The target was a DUF3307 domain-containing protein.

Target sequence: MFAEIAFLLYVGHLLADYPFQTDHQAAHKAKCGRQGWTANVTHAATHLLTCGAMLTLGTVLLGWHLPLLPTAGALLWIGVTHGFIDRRWPIAAWMRIARQQGWAAHGGAAHVDQTAHVLALTLAALFLAA

Starting antibody Fv, numbered sequentially along each chain: VH: QVQLQESGPGLVEPSGTLSLTCAVSGGSSIGGNDWTWVRQTPGTGLEWIGEILYNGETDYNPSLKSRVTISVDKSKNQFSLKLSSVIAADTAAYYCAREDGYYDPFDYWGQGTLVTVSS VL: DIQMTQSPSSLSASVGDRVSITCRASQNIYSYVNWYQQKPGKAPKLLINAASTLQSGVPSRVSGSGSGTDFTLTISSLQSEDFATYYCQQIYDYPITFGQGTKVEIK

Predicted starting complex, target first:
């Protein structure tokens, strides 16, 4: 059950990050101020919707019985962690602590960023499968 | 160690086009950052002109939007400003700057270049 | 547009004085304020971001405070290198706007 939940959440993540992210959202989601936070929250809400749709599909087609309140909590976790990670400063702070600043300047930030997102999804899947 | 340097004509005729280039050096990649133009006059102080974001999206001051274009030349690690149909009020010191990718302050600035609009 | 009003427009002070510069926004901008120092013939230099976060290399005698609409830059013991013009900047909403500046002069 864990692996099925994790895979469908990962598909929800890919849908929100790639087909359903606008250029405006991608450019502004880490910026400060009203338009930055609007882009950030809108993008994070897309993750809630796509991951929720994938969990619903699993419930209907795979016969899962996910409790309503814990599932809502996991989706909130996914949305909040996604918006937080997309602020970019948390990933940059980690890469500074880990002495990866050279790699961060040459494309490494994107890899660490995606790892953080997948970790957040994995934690949600573990929570739901327990 | 990031360094920005503006260049371009210091004199522009009325109704002409102000064209400036900002060269970026010292290890910062133009395509990985957000960039801005600001101008300054003794009468109006600092005025934000606009920005170009890492993915090519632009935001312009509405007061200038009809006349301004900001663009990037990644091969030269430069970004540029064009302001069309200039008037005397466009006489100013023009600065380019980098936006900090984490919190949006303008952390590195060029030295500025004075552009005069006069016949 | 969000207007940023600085006061005073200028002040005269001696080395060792405590000076405070205020900036008022025309609407709530939370803590989305930066402060810059500019010396004659030079570009602005970032001192403070997010109302209170001191930039690397800026001496600890410089501090920022405030939230909402009222913000303050304080220099606790003025030094000779602190005589300059200071600007606040809001980054809450487009267009990005600056205060008109406060000139700090030697008495």
């Amino acid at each position: 059950m864990f692996a099925e939940i994790a895979f469908l959440l990962y598909v929800g993540h890919l849908l929100a990050d790639y087909p359903f992210q606008t250029d405006h959202q991608a450019a502004h989601k880490a910026k400060c101020g009203r338009q930055g936070w609007t882009a950030n929250v809108t993008h994070a809400a897309t993750h809630l919707l796509t991951c929720g749709a994938m969990l619903t599909l699993g419930t209907v087609l795979l016969g899962w019985h996910l409790p309503l309140l814990p599932t809502a909590g996991a989706l909130l976790w996914i949305g909040v962690t996604h918006g937080f990670i997309d602020r970019r400063w948390p990933i940059a702070a980690w890469m500074r602590i880990a002495r990866q600043q050279g790699w961060a300047a040459h494309g490494g930030a994107a890899h660490v960023d995606q790892t953080a997102h997948v970790l957040a999804l994995t934690l949600a899947a573990l929570f739901l499968a327990a | 160690q990031v360094q920005l340097q503006e260049s371009g004509p210091g004199l522009v005729e009325p109704s002409g086009t102000l064209s400036l280039t900002c060269a970026v050096s010292g290890g910062s990649s133009i395509g990985g950052n957000d960039w801005t133009w600001v101008r300054q006059t003794p009468g109006t102080g600092l005025e934000w002109i606009g920005e170009i974001l890492y993915n090519g999206e632009t935001d312009y001051n509405p007061s200038l939007k009809s006349r301004v274009t900001i663009s990037v030349d990644k091969s030269k690690n430069q970004f540029s400003l064009k302001l069309s149909s200039v008037i005397a009020a466009d006489t100013a010191a023009y600065y380019c700057a980098r936006e900090d990718g984490y919190y949006d302050p303008f952390d590195y600035w060029g030295q500025g270049t004075l552009v005069t609009v006069s016949s | 547009d969000i207007q940023m009003t600085q006061s005073p427009s200028s002040l005269s002070a001696s080395v060792g004085d405590r000076v405070s510069i205020t900036c008022r926004a025309s609407q709530n901008i939370y803590s989305y304020v930066n402060w810059y120092q500019q010396k004659p013939g030079k570009a602005p230099k970032l001192l403070i971001n997010a109302a209170s976060t001191l930039q690397s290399g800026v001496p600890s005698r410089v501090s920022g405070s405030g939230s909402g609409t009222d913000f303050t830059l304080t220099i606790s013991s003025l030094q000779s290198e602190d005589f300059a013009t200071y600007y606040c900047q809001q980054i809450y909403d487009y267009p990005i706007t600056f205060g008109q500046g406060t000139k700090v002069e030697i008495k």

All structures and outcomes here were predicted computationally, and none was verified by measurement.

## Design 1: light-chain Tyr32Leu and Ile91Ser

Light-chain Tyr32Leu and Ile91Ser had a neutral influence on predicted binding. In CDR-L1, Tyr32 had rested against target Cys32 and Gly33 and hydrogen-bonded to target Trp37, whereas leucine kept only the cysteine contact. In CDR-L3, serine merely grazed the target where Ile91 had packed against that cysteine. The thinner contacts did not explain the unchanged result, and the starting design remained the incumbent.

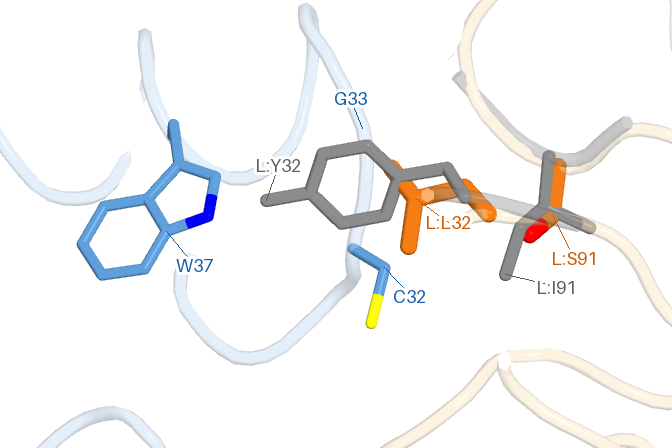
Light-chain Tyr32Leu and Ile91Ser are shown with old side chains in gray, new ones in orange, and target Cys32, Gly33 and Trp37 in blue. Dashes in these pictures mark polar contacts in a single prediction; the text follows the consensus of the predictions, so the two can differ.

## Design 2: light-chain Ile91His and Tyr94Asp

Introducing light-chain Ile91His and Tyr94Asp gave looser predicted binding. Histidine preserved the contact with target Cys32. Tyr94, however, had lain against target His28 and Gln35, and the short aspartate hardly reached Gln35. Losing that ring was the likelier cause, though the mutations were not tested separately. Neither was kept.

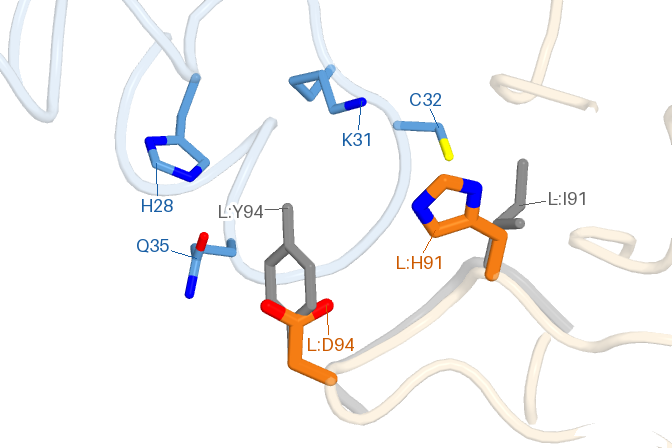
Light-chain Tyr94Asp and Ile91His are shown with target His28, Lys31, Cys32 and Gln35.

## Design 3: heavy-chain Glu57Asp and Gly101Pro, light-chain Tyr94Arg

With heavy-chain Glu57Asp and Gly101Pro plus light-chain Tyr94Arg, the predicted binding verdict was much worse. The antibody could not be placed reliably, so its new contacts were unknown. Aspartate retained the negative charge that Glu57 had held near target Asp23, proline may have constrained CDR-H3, and arginine replaced the ring beside target His28. Any of these could have contributed, and the incumbent stayed.

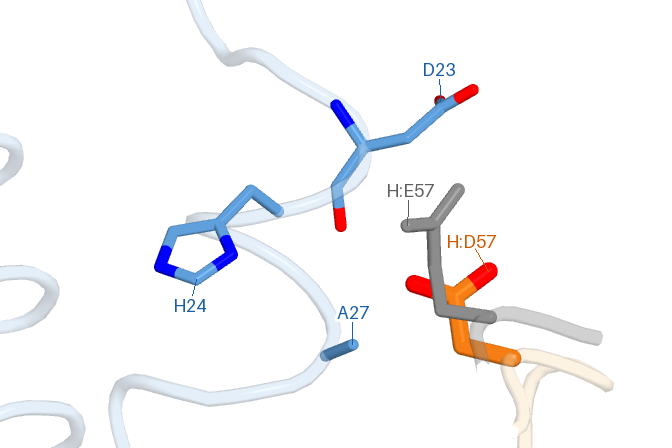
Heavy-chain Glu57Asp is shown with target Asp23, His24 and Ala27.

## Design 4: heavy-chain Leu53Gln, Glu57Arg and Asp59Asn

When heavy-chain Leu53Gln, Glu57Arg and Asp59Asn were introduced into CDR-H2, the predicted complex was far weaker. In the incumbent, Leu53 nestled against target Ala27, His28 and Lys31, and Asp59 hydrogen-bonded to that histidine. Arginine might have complemented target Asp23, but disturbing its neighbors may have outweighed any benefit. No trustworthy binding geometry emerged to settle this, and all three mutations were dropped.

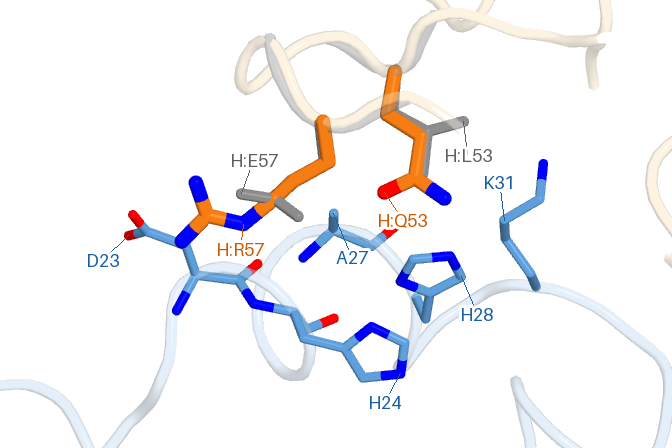
Heavy-chain Glu57Arg and Leu53Gln are overlaid on the earlier design's pose, with target Asp23, His24, Ala27, His28 and Lys31.

## Design 5: heavy-chain Tyr103Leu, light-chain Tyr94Arg

When heavy-chain Tyr103Leu and light-chain Tyr94Arg were modeled, the complex was strongly destabilized. Its arrangement was too uncertain to assign contacts. Heavy-chain Tyr103 had only brushed target Cys32, so suspicion fell on replacing light-chain Tyr94, whose flat ring covered target His28 and Gln35, with a flexible, charged side chain. The incumbent stood.

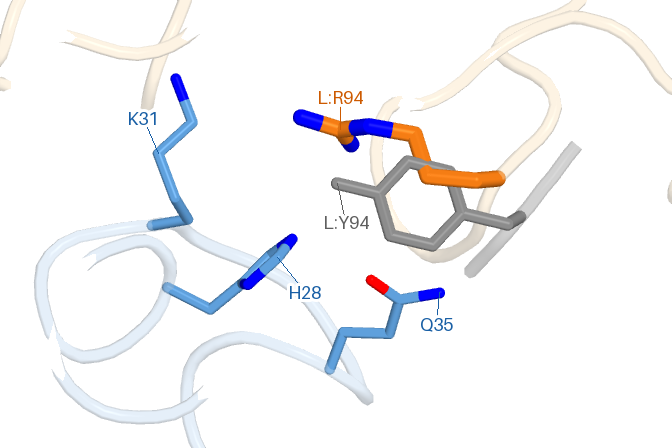
Light-chain Tyr94Arg is shown with target His28, Lys31 and Gln35.

## Design 6: heavy-chain Gly101Asp, light-chain Tyr94His

For the binder carrying heavy-chain Gly101Asp and light-chain Tyr94His, predicted association was disfavored relative to the incumbent. The aspartate added only a glancing contact with target Ala30. The histidine lost target His28 and scarcely met Gln35, suggesting that a smaller, more polar ring could not stand in for tyrosine. The salt bridge from heavy-chain Glu51 to target Lys31 also disappeared. Both mutations were discarded.

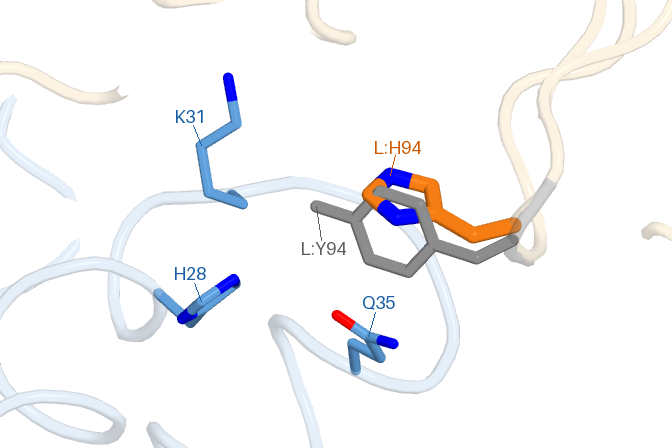
Light-chain Tyr94His is shown with target His28, Lys31 and Gln35.

## Design 7: heavy-chain Glu57Tyr

Heavy-chain Glu57Tyr in CDR-H2 favored predicted binding. Glutamate had contacted target Asp23 and Ala27, at the price of bringing negative charges together. Tyrosine kept those contacts and extended along the target helix to His24 and His28. The gain belonged to this mutation alone, probably because it both relieved repulsion and laid a broad ring against the helix. This design became the incumbent.

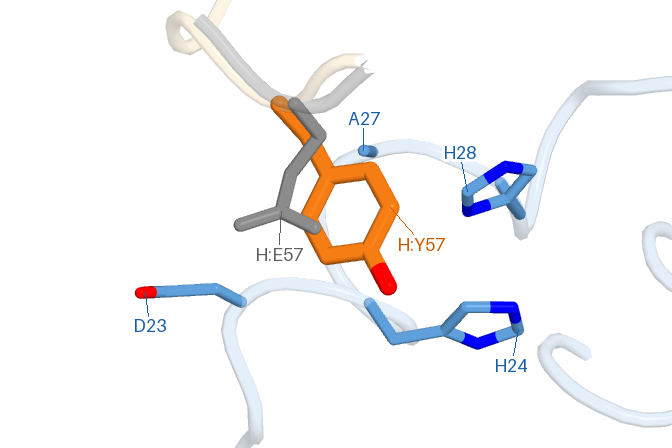
Heavy-chain Glu57Tyr is shown with target Asp23, His24, Ala27 and His28.

## Design 8: heavy-chain Leu53His, light-chain Ser52Thr and Tyr92Asp

Introducing heavy-chain Leu53His with light-chain Ser52Thr and Tyr92Asp left predicted binding steady. Light-chain Asp92 gave up tyrosine's packing against target Gly33 but gained a salt bridge to target Arg34. On the heavy chain, His53 lost leucine's contact with target His28, and Tyr54 stopped packing against target Ala27. Light-chain position 52 made no lasting contact either way. Gains and losses may have canceled, and nothing was carried forward.

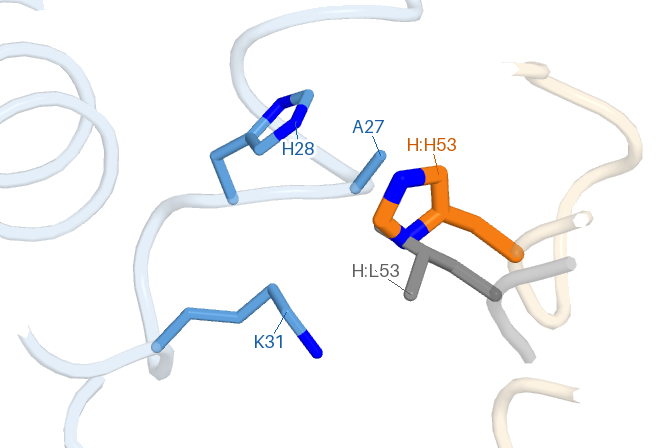
Heavy-chain Leu53His is shown with target Ala27, His28 and Lys31.

## Design 9: heavy-chain Glu51Thr and Glu99Asp, light-chain Ile91Tyr

For heavy-chain Glu51Thr and Glu99Asp with light-chain Ile91Tyr, the verdict was little change in predicted binding. Threonine lost Glu51's salt bridge to target Lys31, while Asp99 still paired with that lysine. Tyr91 pressed against target Cys32, which isoleucine only skimmed in the incumbent, and light-chain Asp93 gained a hydrogen bond to target Gln35. The lost acid was apparently either dispensable or compensated for. The incumbent was retained.

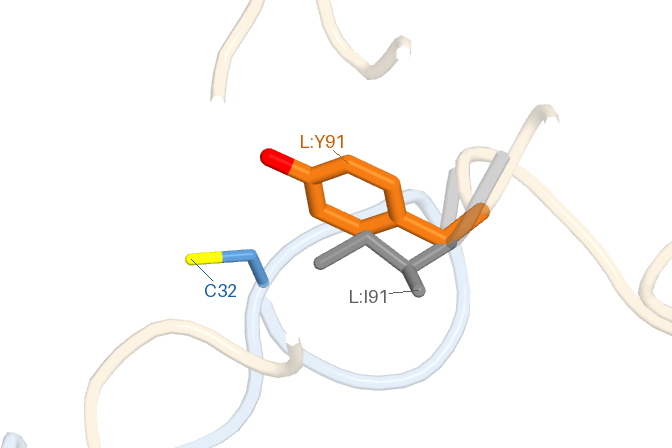
Light-chain Ile91Tyr is shown with target Cys32.

## Design 10: heavy-chain Gly101Leu, light-chain Tyr30Phe and Tyr92Asp

When heavy-chain Gly101Leu and light-chain Tyr30Phe and Tyr92Asp were introduced, the predicted complex was tighter. Glycine had made no consistent contact, whereas leucine reached from CDR-H3 to target Arg88 and Trp89, offering a nonpolar partner for the tryptophan ring. Light-chain Asp92 traded tyrosine's packing for a salt bridge to target Arg34 and kept the backbone hydrogen bond to it. Light-chain position 30 stayed out of regular contact.

Since Tyr92Asp had also appeared in the neutral Design 8, the leucine was a plausible source of the gain, but no design isolated it. All three mutations entered the new incumbent.

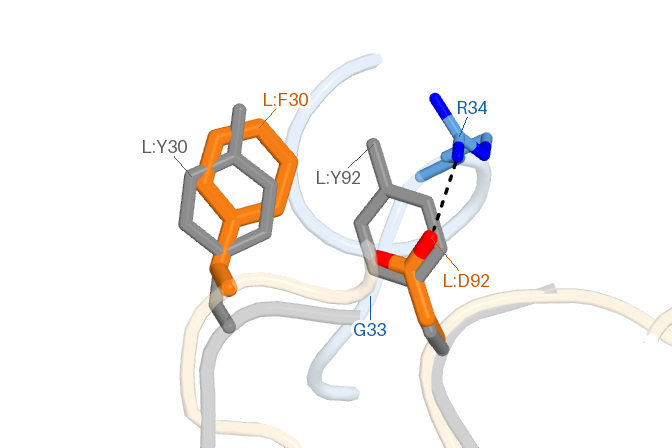
Light-chain Tyr92Asp and Tyr30Phe are shown with target Gly33 and Arg34.

## Design 11: heavy-chain Tyr54Arg, light-chain Tyr32Asp

When heavy-chain Tyr54Arg and light-chain Tyr32Asp were modeled, the stability of the complex was essentially unaffected. Arginine lost tyrosine's hydrogen bond to the target Ala26 backbone and put a positive charge beside target Arg88. Aspartate held on to target Cys32 but lost Gly33 and Trp37. Elsewhere, light-chain Ile91 regained packing against target Cys32, while heavy-chain Gly32 lost a backbone hydrogen bond to target Arg88. These mostly unfavorable changes did not account for the tie, and neither mutation was kept.

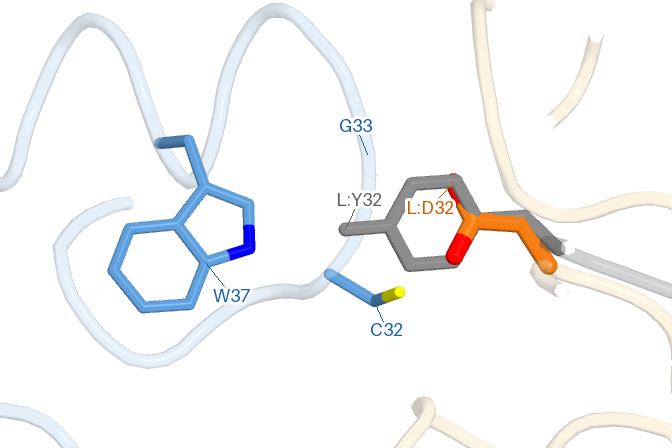
Light-chain Tyr32Asp is shown with target Cys32, Gly33 and Trp37.

## Design 12: heavy-chain Ser29Thr and Tyr54His

For the binder carrying heavy-chain Ser29Thr and Tyr54His, predicted association was on par with the incumbent. In CDR-H1, threonine kept serine's hydrogen bond to the target Ala105 backbone and added packing there. Histidine lost tyrosine's contact with target Ala27 but gained a hydrogen bond to target Arg88. Heavy-chain Asn55 picked up a hydrogen bond to the target Asp23 backbone, while heavy-chain Asp104 lost its salt bridge to target Lys31, perhaps offsetting the additions. The incumbent stayed.

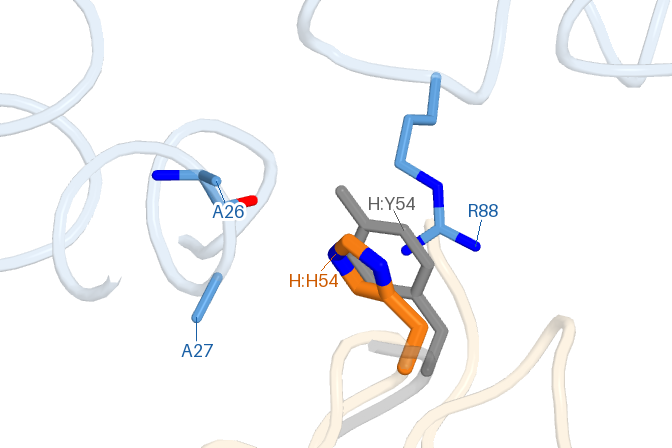
Heavy-chain Tyr54His is shown with target Ala26, Ala27 and Arg88.

## Design 13: heavy-chain Asn55Val, light-chain Tyr32Phe

Heavy-chain Asn55Val and light-chain Tyr32Phe together favored predicted binding. Valine sat against target Ala27 as asparagine had, but offered a nonpolar match for its methyl group. Phenylalanine stayed on target Cys32 and Gly33 and replaced the hydrogen bond to target Trp37 with packing. Light-chain Asp92 gained a hydrogen bond to the target Arg34 backbone, while heavy-chain Tyr54 lost its bond to target Ala26. Better hydrophobic matching may have helped at either site, and both mutations were carried forward.

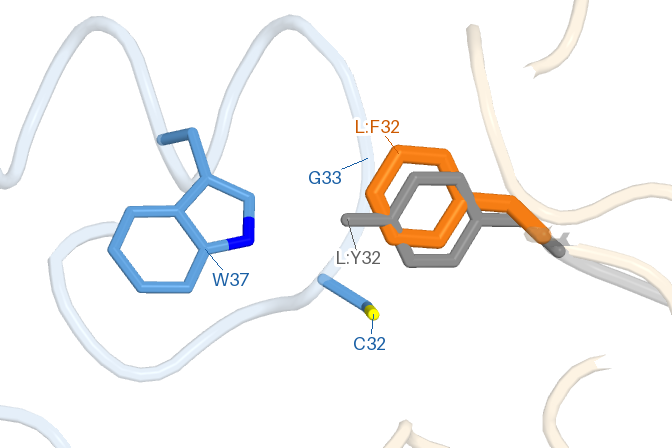
Light-chain Tyr32Phe is shown with target Cys32, Gly33 and Trp37.

## Design 14: heavy-chain Val55Ala and Tyr103Glu, light-chain Asn28Lys

Introducing heavy-chain Val55Ala and Tyr103Glu with light-chain Asn28Lys left predicted binding about the same. Alanine no longer reached target Ala27, and glutamate only grazed target Cys32, where tyrosine had packed. Light-chain position 28 remained at the fringe of target Arg34. Light-chain Asp93 gained a hydrogen bond to target Gln35 as its neighbor Asp92 lost the newly formed one to target Arg34. The contacts did not clearly explain why less packing was tolerated, and the incumbent stood.

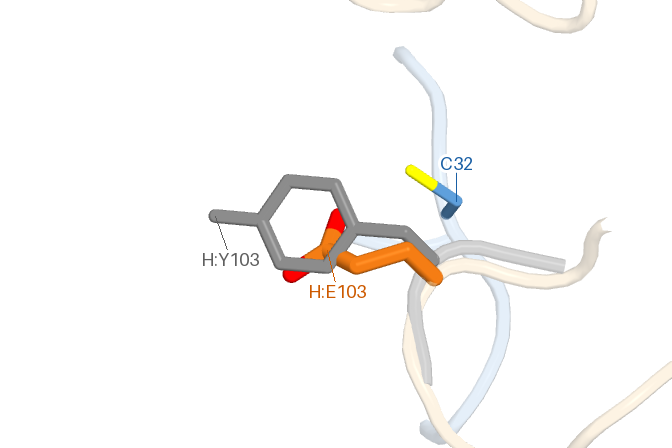
Heavy-chain Tyr103Glu is shown with target Cys32.

## The resulting antibody

Design 13 was the best overall, with far better predicted binding than the start and a confidently modeled interface. It carried heavy-chain Asn55Val, Glu57Tyr and Gly101Leu, and light-chain Tyr30Phe, Tyr32Phe and Tyr92Asp.

Final sequence: VH: QVQLQESGPGLVEPSGTLSLTCAVSGGSSIGGNDWTWVRQTPGTGLEWIGEILYVGYTDYNPSLKSRVTISVDKSKNQFSLKLSSVIAADTAAYYCAREDLYYDPFDYWGQGTLVTVSS VL: DIQMTQSPSSLSASVGDRVSITCRASQNIFSFVNWYQQKPGKAPKLLINAASTLQSGVPSRVSGSGSGTDFTLTISSLQSEDFATYYCQQIDDYPITFGQGTKVEIK

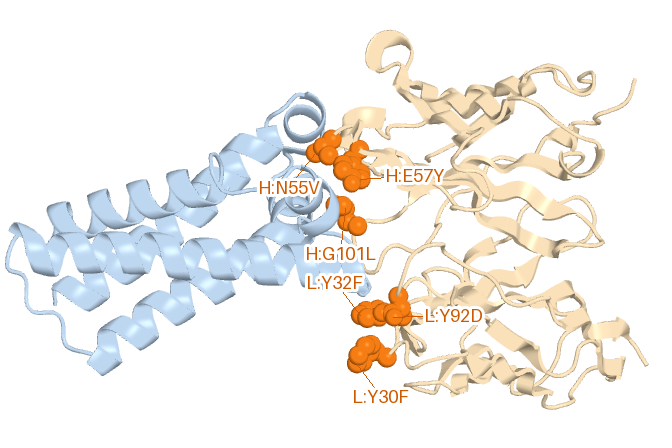
The whole final complex is shown with the target in pale blue, the binder in pale orange, and side chains that differ from the start as orange spheres.

## What the predictions favored

Along the target helix from Asp23 to His28, the predictions favored aromatic and nonpolar side chains. The clearest evidence was for tyrosine over glutamate at heavy-chain 57, beside heavy-chain Leu53 and Val55 and light-chain Tyr94. The best design also placed heavy-chain Leu101 against target Trp89 and light-chain Phe32 against target Trp37, though the latter position tolerated nonaromatic residues too.

The target's basic residues were met by acids: heavy-chain Asp34, Glu51, Glu99 and Asp104 around target Lys31, and light-chain Asp92 at target Arg34.

The predictions argued against an acid beside target Asp23 and against the combined polar substitutions tried at heavy-chain 53, 57 and 59. Most consistently, they argued against replacing light-chain Tyr94: every design with aspartate, arginine or histidine there fared worse, although each also carried other mutations.